Client: My target is a DUF3572 domain-containing protein from Paracoccaceae, and my binder is a nanobody.

Target sequence: MAPRRDSSLTLSEAETVALQALDYIAGTDDLLHVFVNATGIEAARLPGAAQDPEFLAAVLDFVLMDDAWVLGCAEAAGIVPEAVPRARAALPGGTLPNWT

Starting nanobody: EVQLVESGGGLVQAGGSLRLSCVASGIGASVDYMAWYRQPPGNERDWVATIMIRAILYADSVKGRFTVSRDNAKNTLYLQMNSLEPEDTATYYCWDLIRNIWGQGTLVTVSS

Here is the predicted structure of the unmutated complex.
Amino acid sequence: MAPRRDSSLTLSEAETVALQALDYIAGTDDLLHVFVNATGIEAARLPGAAQDPEFLAAVLDFVLMDDAWVLGCAEAAGIVPEAVPRARAALPGGTLPNWT
Amino acid sequence: EVQLVESGGGLVQAGGSLRLSCVASGIGASVDYMAWYRQPPGNERDWVATIMIRAILYADSVKGRFTVSRDNAKNTLYLQMNSLEPEDTATYYCWDLIRNIWGQGTLVTVSS
């Protein structure tokens, strides 16, 4: 079977994966603290998450720093681990003009 | 197709309590990733709380006083508001984070 373009998530699908990743971060011991320290984003400002694609991209960038977090997020959400980098690619900055 | 309807707003004295409901209806309705916002008279909408599958997050101004919860069997989101202050006066909206759908709002007035 020829490869499909299923690596191409819609924006809505990518945003859902990013919300699932945020859910994992916030629900995992000390990981929310690490996220806040790394990004400077206060927990009280998270409603912008769903209306701010750059925030959602930052959530996925954080999870992608560690394979264990990718796997933990994917297991908690019931998705394949490959959906995490696919979602990142579909959000702002996922395919930059100078990206190598 | 999915619609959100808030209810439970009204007039309450300072120090009182009120419980708001948000019912999600329509094909595919769910309350897995939801938020409460409020809009004080003459001001912009402010975030109140977000509830996801694993995590619940609150604005600092409501922590310890407000509790968000849900009943998945009824596709209903709740906001329990305790120790209400006049500054909590606002129209309260529920919001579906995934579908980007807002309810119509329910007015809460806290009198001193």

How does it sit?

Consultant: The structures and binding verdicts here all come from computation, not measurement. Numbering runs sequentially along each chain, without an antibody scheme.

In the binder's CDR2 loop, the backbone of Ile53, Arg54 and Ala55 hydrogen-bonds to target Asp23. Binder Met52 lies against target Leu22 and Asp23, and binder Leu57 against target Ala26. In CDR1, Tyr33 covers target Leu19 and Asp23. Framework Trp47 meets target Ala44 and Pro47, while CDR3's Trp95, Leu97 and Ile98 touch target Gln51, Leu19 and Thr16, respectively.

Client: Would the binder bind better or worse after L57F/L97R?

Consultant: Far worse, by prediction. The two leucines touched target Ala26 and Leu19, and the variant has no reliable placement. With two mutations and no new contacts to inspect, neither can be singled out.

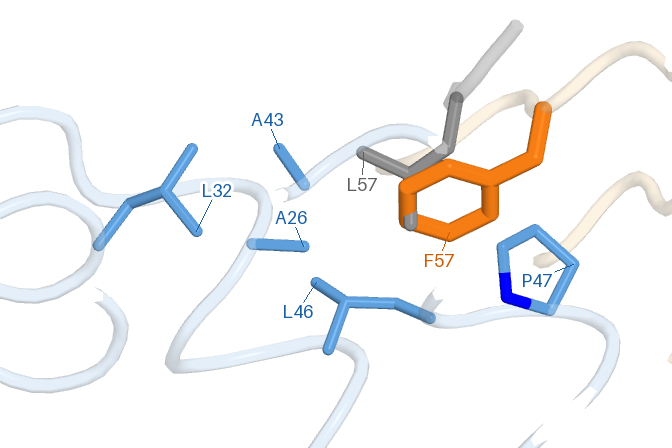
L57F near target Ala26, Leu32 and Pro47, with the old side chain gray, the new one orange and target residues blue. Each close-up shows one of several predicted models, with close polar atoms joined by dashes; the text counts only contacts that most of the models share.

Client: Should I prioritize Y33R/R54K when choosing which binders to make?

Consultant: No, predicted binding falls. Binder Arg33 trades tyrosine's packing for a salt bridge to target Asp23. However, binder Lys54 only grazes the surface, and both it and Ala55 lose their backbone bonds to that aspartate. The charge pair may not repay those losses.

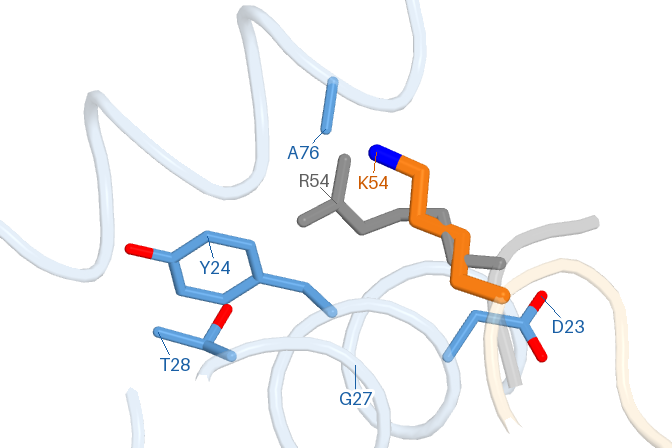
R54K beside target Asp23, Gly27 and Ala76.

Client: How does L57F alone stack up against the current lead?

Consultant: Behind it in predicted binding. Binder Phe57 keeps leucine's contact with target Ala26 and adds target Pro47, so the contacts don't explain the drop.

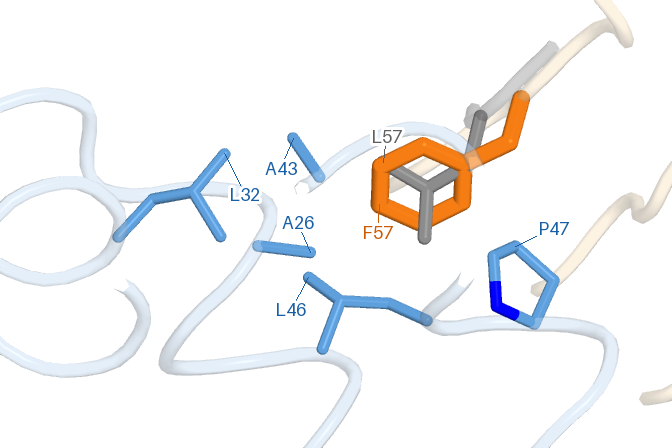
L57F beside target Ala26 and Pro47.

Client: Should Y33L be considered a gain-of-binding variant?

Consultant: No, it is predicted to lose binding heavily, with no dependable docking position. Leucine is hydrophobic but perhaps cannot replace the broad ring that lay against target Leu19 and Asp23.

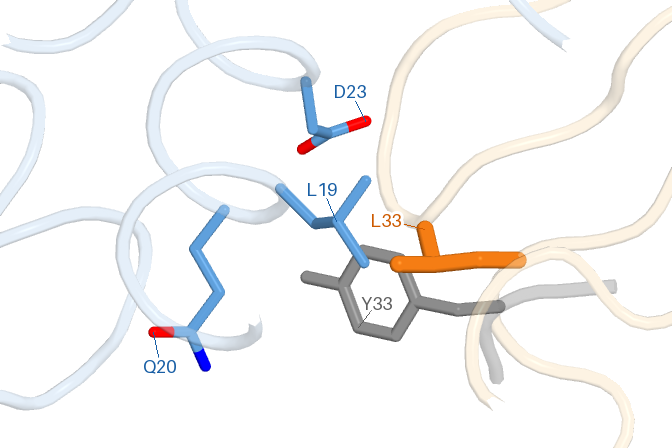
Y33L near target Leu19, Gln20 and Asp23.

Client: Following Y33E/Y58S, how does the binder compare with the current lead?

Consultant: It is expected to bind much worse, and its placement is uncertain. Binder Tyr58 had no consistent contact, whereas Glu33 replaces a contacting ring with a negative charge near target Asp23. Repulsion is plausible, though this step doesn't isolate it.

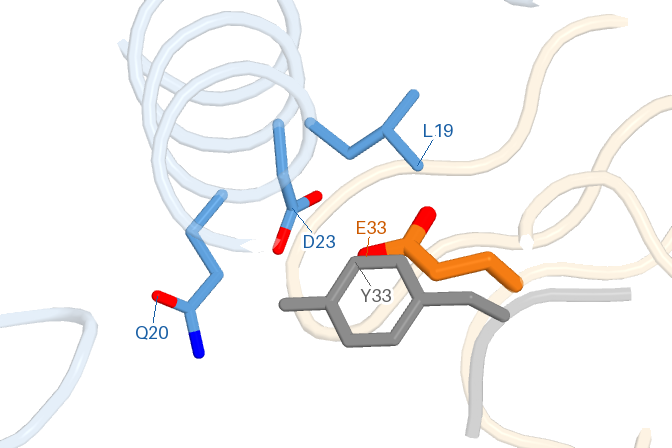
Y33E near target Leu19, Gln20 and Asp23.

Client: Is I53G/I56K an upgrade or a downgrade?

Consultant: A large predicted downgrade, without a trustworthy binding arrangement. Binder Ile53 bonded to target Asp23 through its backbone, while Ile56 made no lasting contact. Glycine might loosen the loop, but the lysine could also contribute.

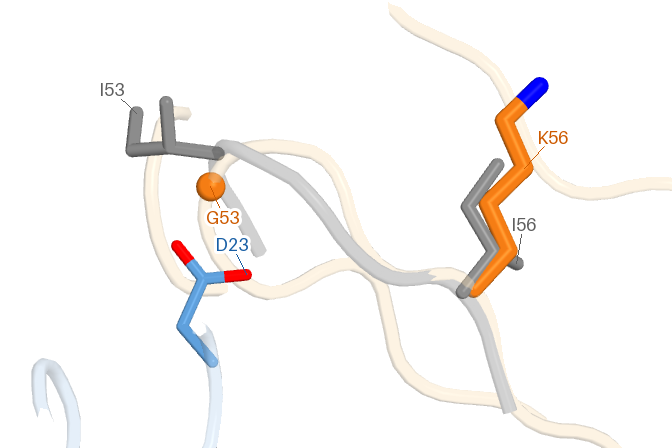
I53G/I56K laid onto the earlier design's pose, near target Asp23.

Client: Would binding be better or worse after R54Y?

Consultant: Neither, it is predicted to be similar. Binder Tyr54 keeps the backbone bond to target Asp23 and the packing against target Asp23 and Ala76. An added hydrogen bond to that alanine's backbone brings no evident benefit, so the starting design remains the current lead.

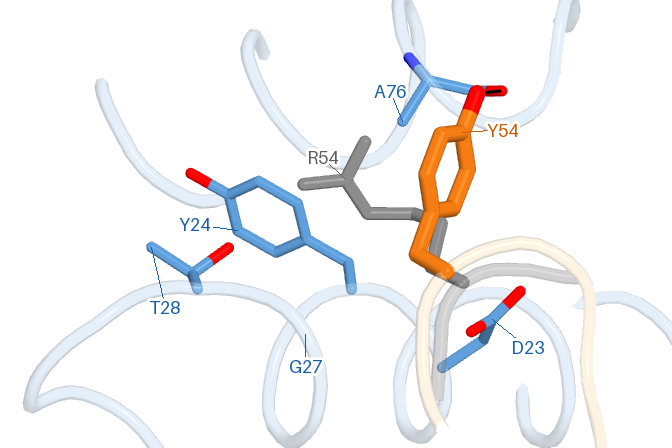
R54Y beside target Asp23 and Ala76.

Client: Should I prioritize L97I?

Consultant: Yes, predicted binding rises, and this becomes the current lead. Where leucine touched target Leu19, binder Ile97 rests on target Pro47 and makes a backbone hydrogen bond to target Gln51. Binder Ala35 and Trp95 also gain that proline, and Trp95 adds target Gly48. Meanwhile, binder Tyr33 releases target Asp23, and binder Trp47 leaves the proline. Isoleucine branches closer to the backbone, which may favor this new seating.

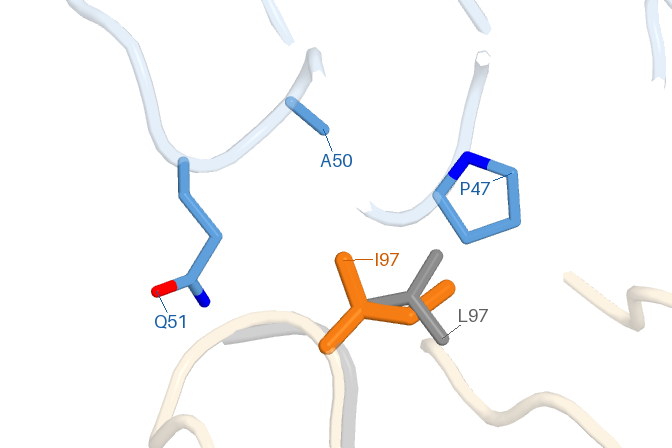
L97I near target Pro47, Ala50 and Gln51, with the old binder laid onto the new pose.

Client: How does L57F stack up on this new background?

Consultant: Far behind the current lead, as modelled. Binder Phe57 keeps target Ala26 and adds target Leu46. Despite other gains, binder Ala35 and Thr50 lose target Pro47, and binder Trp95 loses target Gly48. The larger ring may disturb how the surfaces fit.

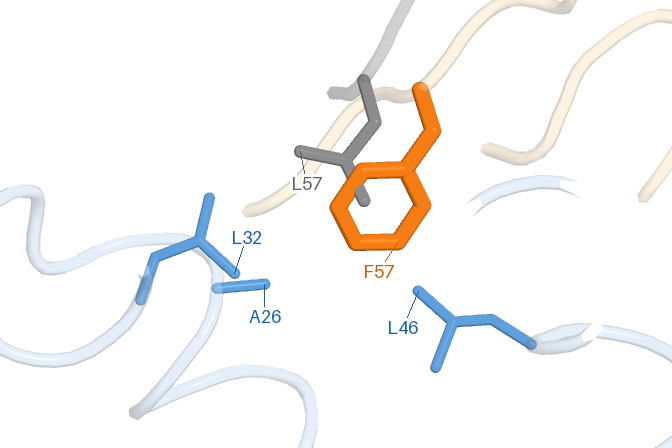
L57F beside target Ala26, Leu32 and Leu46.

Client: Does I53R/W95T count as a gain-of-binding variant?

Consultant: No, the computed loss is large. Binder Arg53 makes a backbone bond to target Asp23, which Ile53 only brushes in the current lead. But binder Thr95 retains none of tryptophan's contacts with target Pro47, Gly48 and Gln51. Losing that large ring is the likelier cause, even with binder Tyr37 and Trp47 picking up the proline.

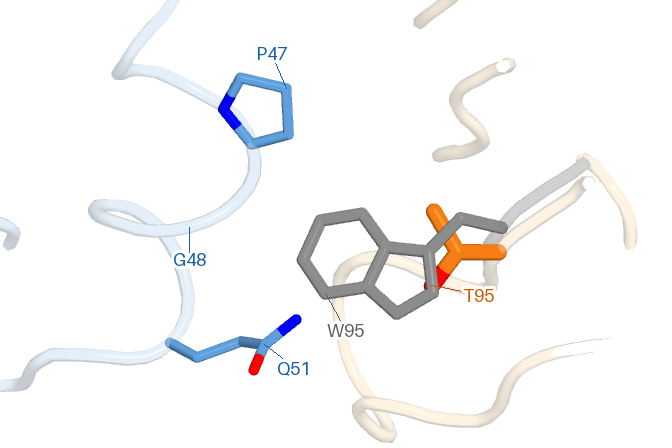
W95T near target Pro47, Gly48 and Gln51.

Client: Following L57P, how does the binder compare?

Consultant: It is predicted to bind far worse than the current lead. Binder Leu57 rested on target Ala26, and the variant cannot be placed with confidence. Proline restricts the backbone and lacks an amide hydrogen, so it may distort CDR2.

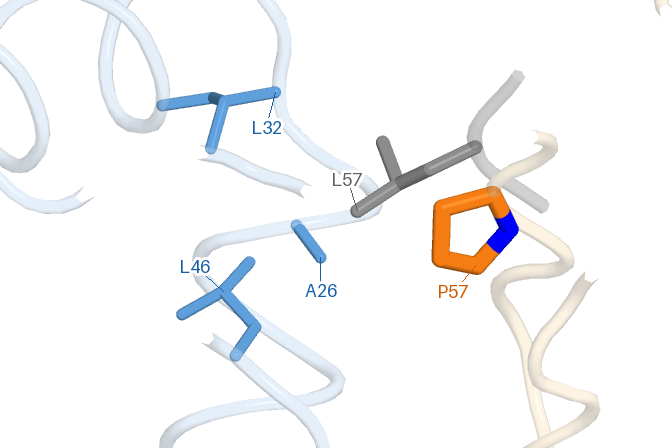
L57P near target Ala26, Leu32 and Leu46.

Client: Is M52F an upgrade or a downgrade?

Consultant: A predicted upgrade, carried forward alongside L97I. Binder Met52 was by now touching only target Asp23, while Phe52 also reaches target Leu22. A rigid, flat ring probably covers this partly hydrophobic stretch of helix better than flexible methionine.

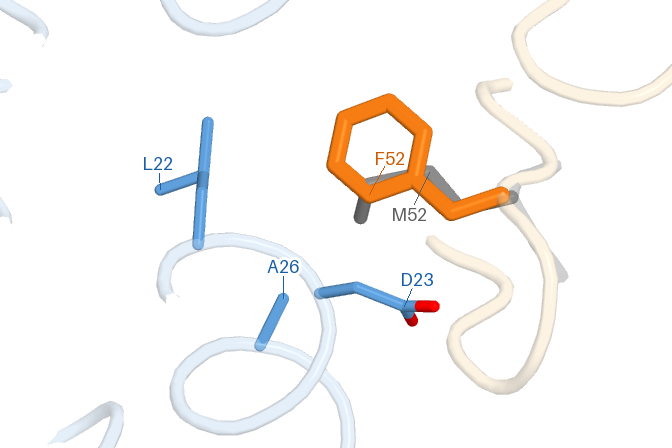
M52F beside target Leu22, Asp23 and Ala26.

Client: Would it bind better or worse after R54M?

Consultant: Neither, expected binding is similar, and Arg54 stays. Binder Met54 preserves arginine's contacts and adds target Tyr24, while binder Tyr33 regains target Asp23. The positive charge seems dispensable, perhaps because the hydrogen bond to the aspartate comes from the backbone.

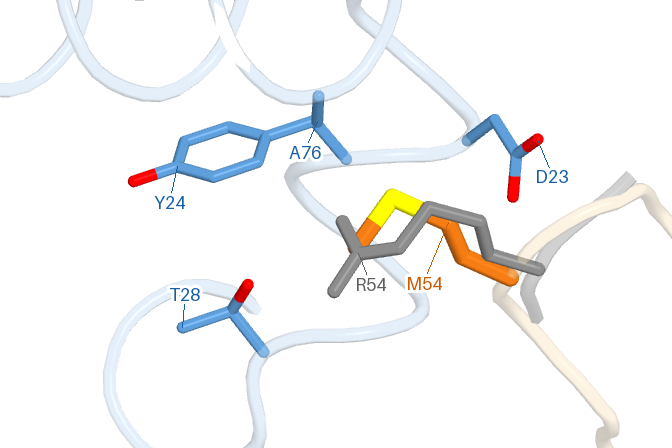
R54M beside target Asp23, Tyr24 and Ala76.

Client: Does R54K/I97Y deserve priority?

Consultant: Yes, modelled binding rises, and both mutations join the current lead. Binder Tyr97 keeps target Pro47 and the backbone bond to target Gln51, and extends to target Ala50. Binder Lys54 keeps its backbone bond to target Asp23, trading arginine's packing for a hydrogen bond to target Ala76's backbone. Elsewhere, binder Tyr37 bonds to target Ala44's backbone and binder Phe52 and Leu57 gain target Ala26, though binder Trp95 loses target Gln51. This step alone cannot divide the credit.

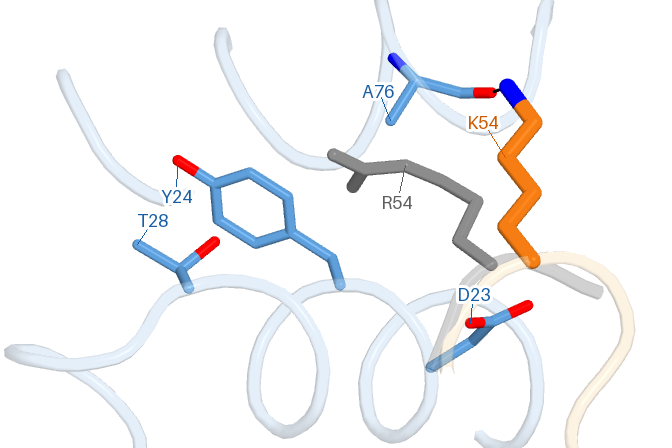
R54K beside target Asp23, Tyr24 and Ala76.

Client: How does I53K/W95T stack up against the current lead?

Consultant: Behind it, by prediction. Binder Lys53 preserves the backbone bond to target Asp23, but Thr95 gives up target Pro47 and Gly48, and binder Tyr37 loses its bond to target Ala44. Suspicion again falls on removing tryptophan, though again it isn't the only change.

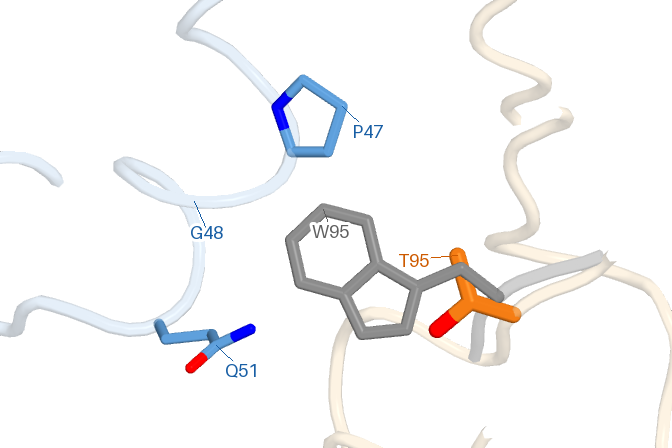
W95T near target Pro47, Gly48 and Gln51.

Client: Should F52L/N100D be considered a gain-of-binding variant?

Consultant: No, predicted binding drops sharply. Binder Leu52 holds target Leu22 and Asp23 but loses Ala26, while binder residue 100 skims target Gln51 either way. Binder Lys54's bond to target Ala76 and binder Trp95's contact with target Gly48 also disappear. The missing ring may matter, but so might the new charge.

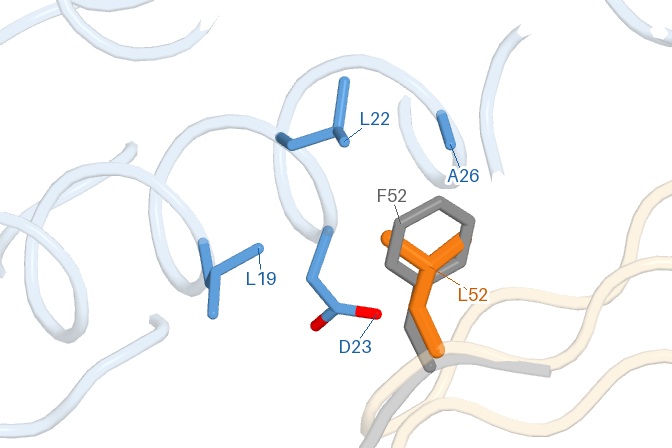
F52L beside target Leu22, Asp23 and Ala26.

Client: Following F52L/Y97W, how does the binder compare?

Consultant: It is computed to bind much worse than the current lead. Binder Trp97 keeps tyrosine's contacts and adds target Leu19. Yet binder Leu52 again misses target Ala26, and binder Ala35 and Trp95 lose target Pro47 and Gly48, respectively. Two large losses sharing F52L suggest that phenylalanine matters, although tryptophan's bulk could contribute here.

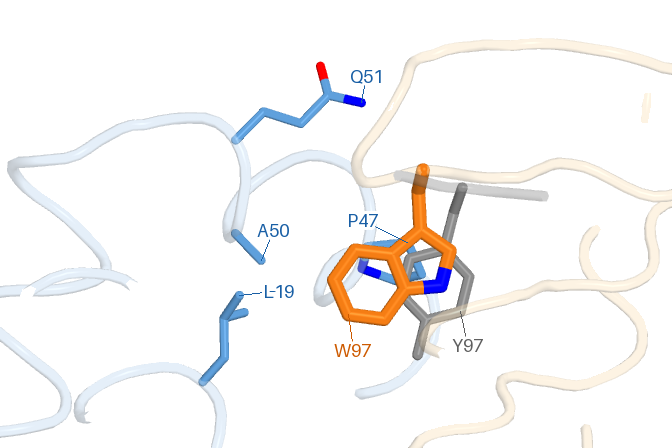
Y97W beside target Leu19, Pro47, Ala50 and Gln51.

Client: Is Y97I an upgrade or a downgrade?

Consultant: A predicted downgrade. Binder Ile97 keeps target Pro47 and the bond to target Gln51 but loses target Ala50. Binder Tyr37's bond to target Ala44 also goes, although binder Trp95 regains the glutamine. Because Lys54 stays in the binder, this step isolates a benefit from Tyr97, plausibly its longer reach.

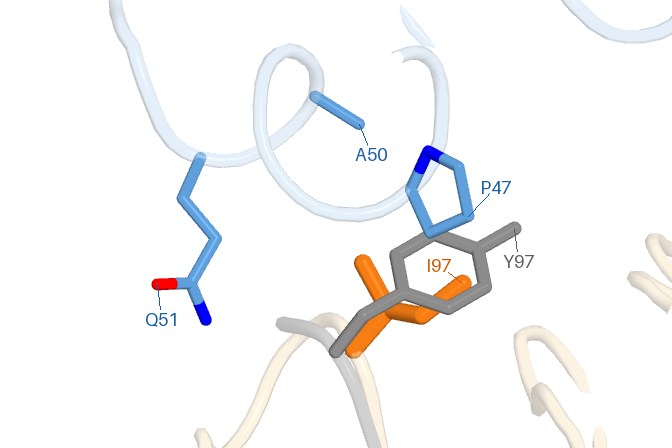
Y97I beside target Pro47, Ala50 and Gln51.

Client: Which design comes out best overall?

Consultant: The one carrying M52F/R54K/L97Y, predicted to bind far better than the start, with a confidently modelled interface.

Its sequence: EVQLVESGGGLVQAGGSLRLSCVASGIGASVDYMAWYRQPPGNERDWVATIFIKAILYADSVKGRFTVSRDNAKNTLYLQMNSLEPEDTATYYCWDYIRNIWGQGTLVTVSS

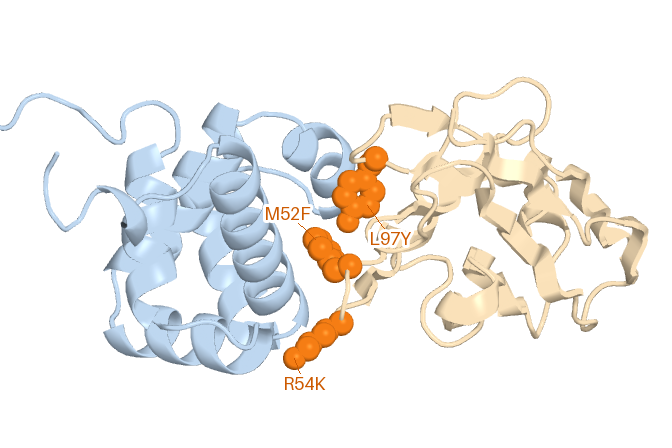
The final complex, with the target pale blue, the binder pale orange and the M52F/R54K/L97Y side chains as orange spheres.

Client: So what does this target want from a binder?

Consultant: The predictions favor holding two patches. At the first, the backbone of binder residues 53 to 55 hydrogen-bonds to target Asp23, while binder Phe52 covers target Leu22, Asp23 and Ala26. Binder position 54 is tolerant, with tyrosine and methionine each roughly matching arginine. Nearby, the predictions favor keeping binder Tyr33 against target Leu19, and binder Leu57 against target Ala26 and Leu32.

The second patch centers on target Pro47, surrounded by binder Ala35, Thr50, Trp95 and Tyr97. Aromatic side chains appear to suit it, with the tyrosine also reaching target Ala50 and bonding through its backbone to target Gln51. Framework Tyr37 and Trp47 hold the edge at target Ala44.

In the binder, the predictions argue against phenylalanine or proline at 57 and leucine at 33. Charged residues at 33, leucine at 52, glycine at 53, threonine at 95 and arginine or tryptophan at 97 also look unfavorable, though that evidence comes only from paired mutations. An extra contact alone is no reason to expect tighter binding.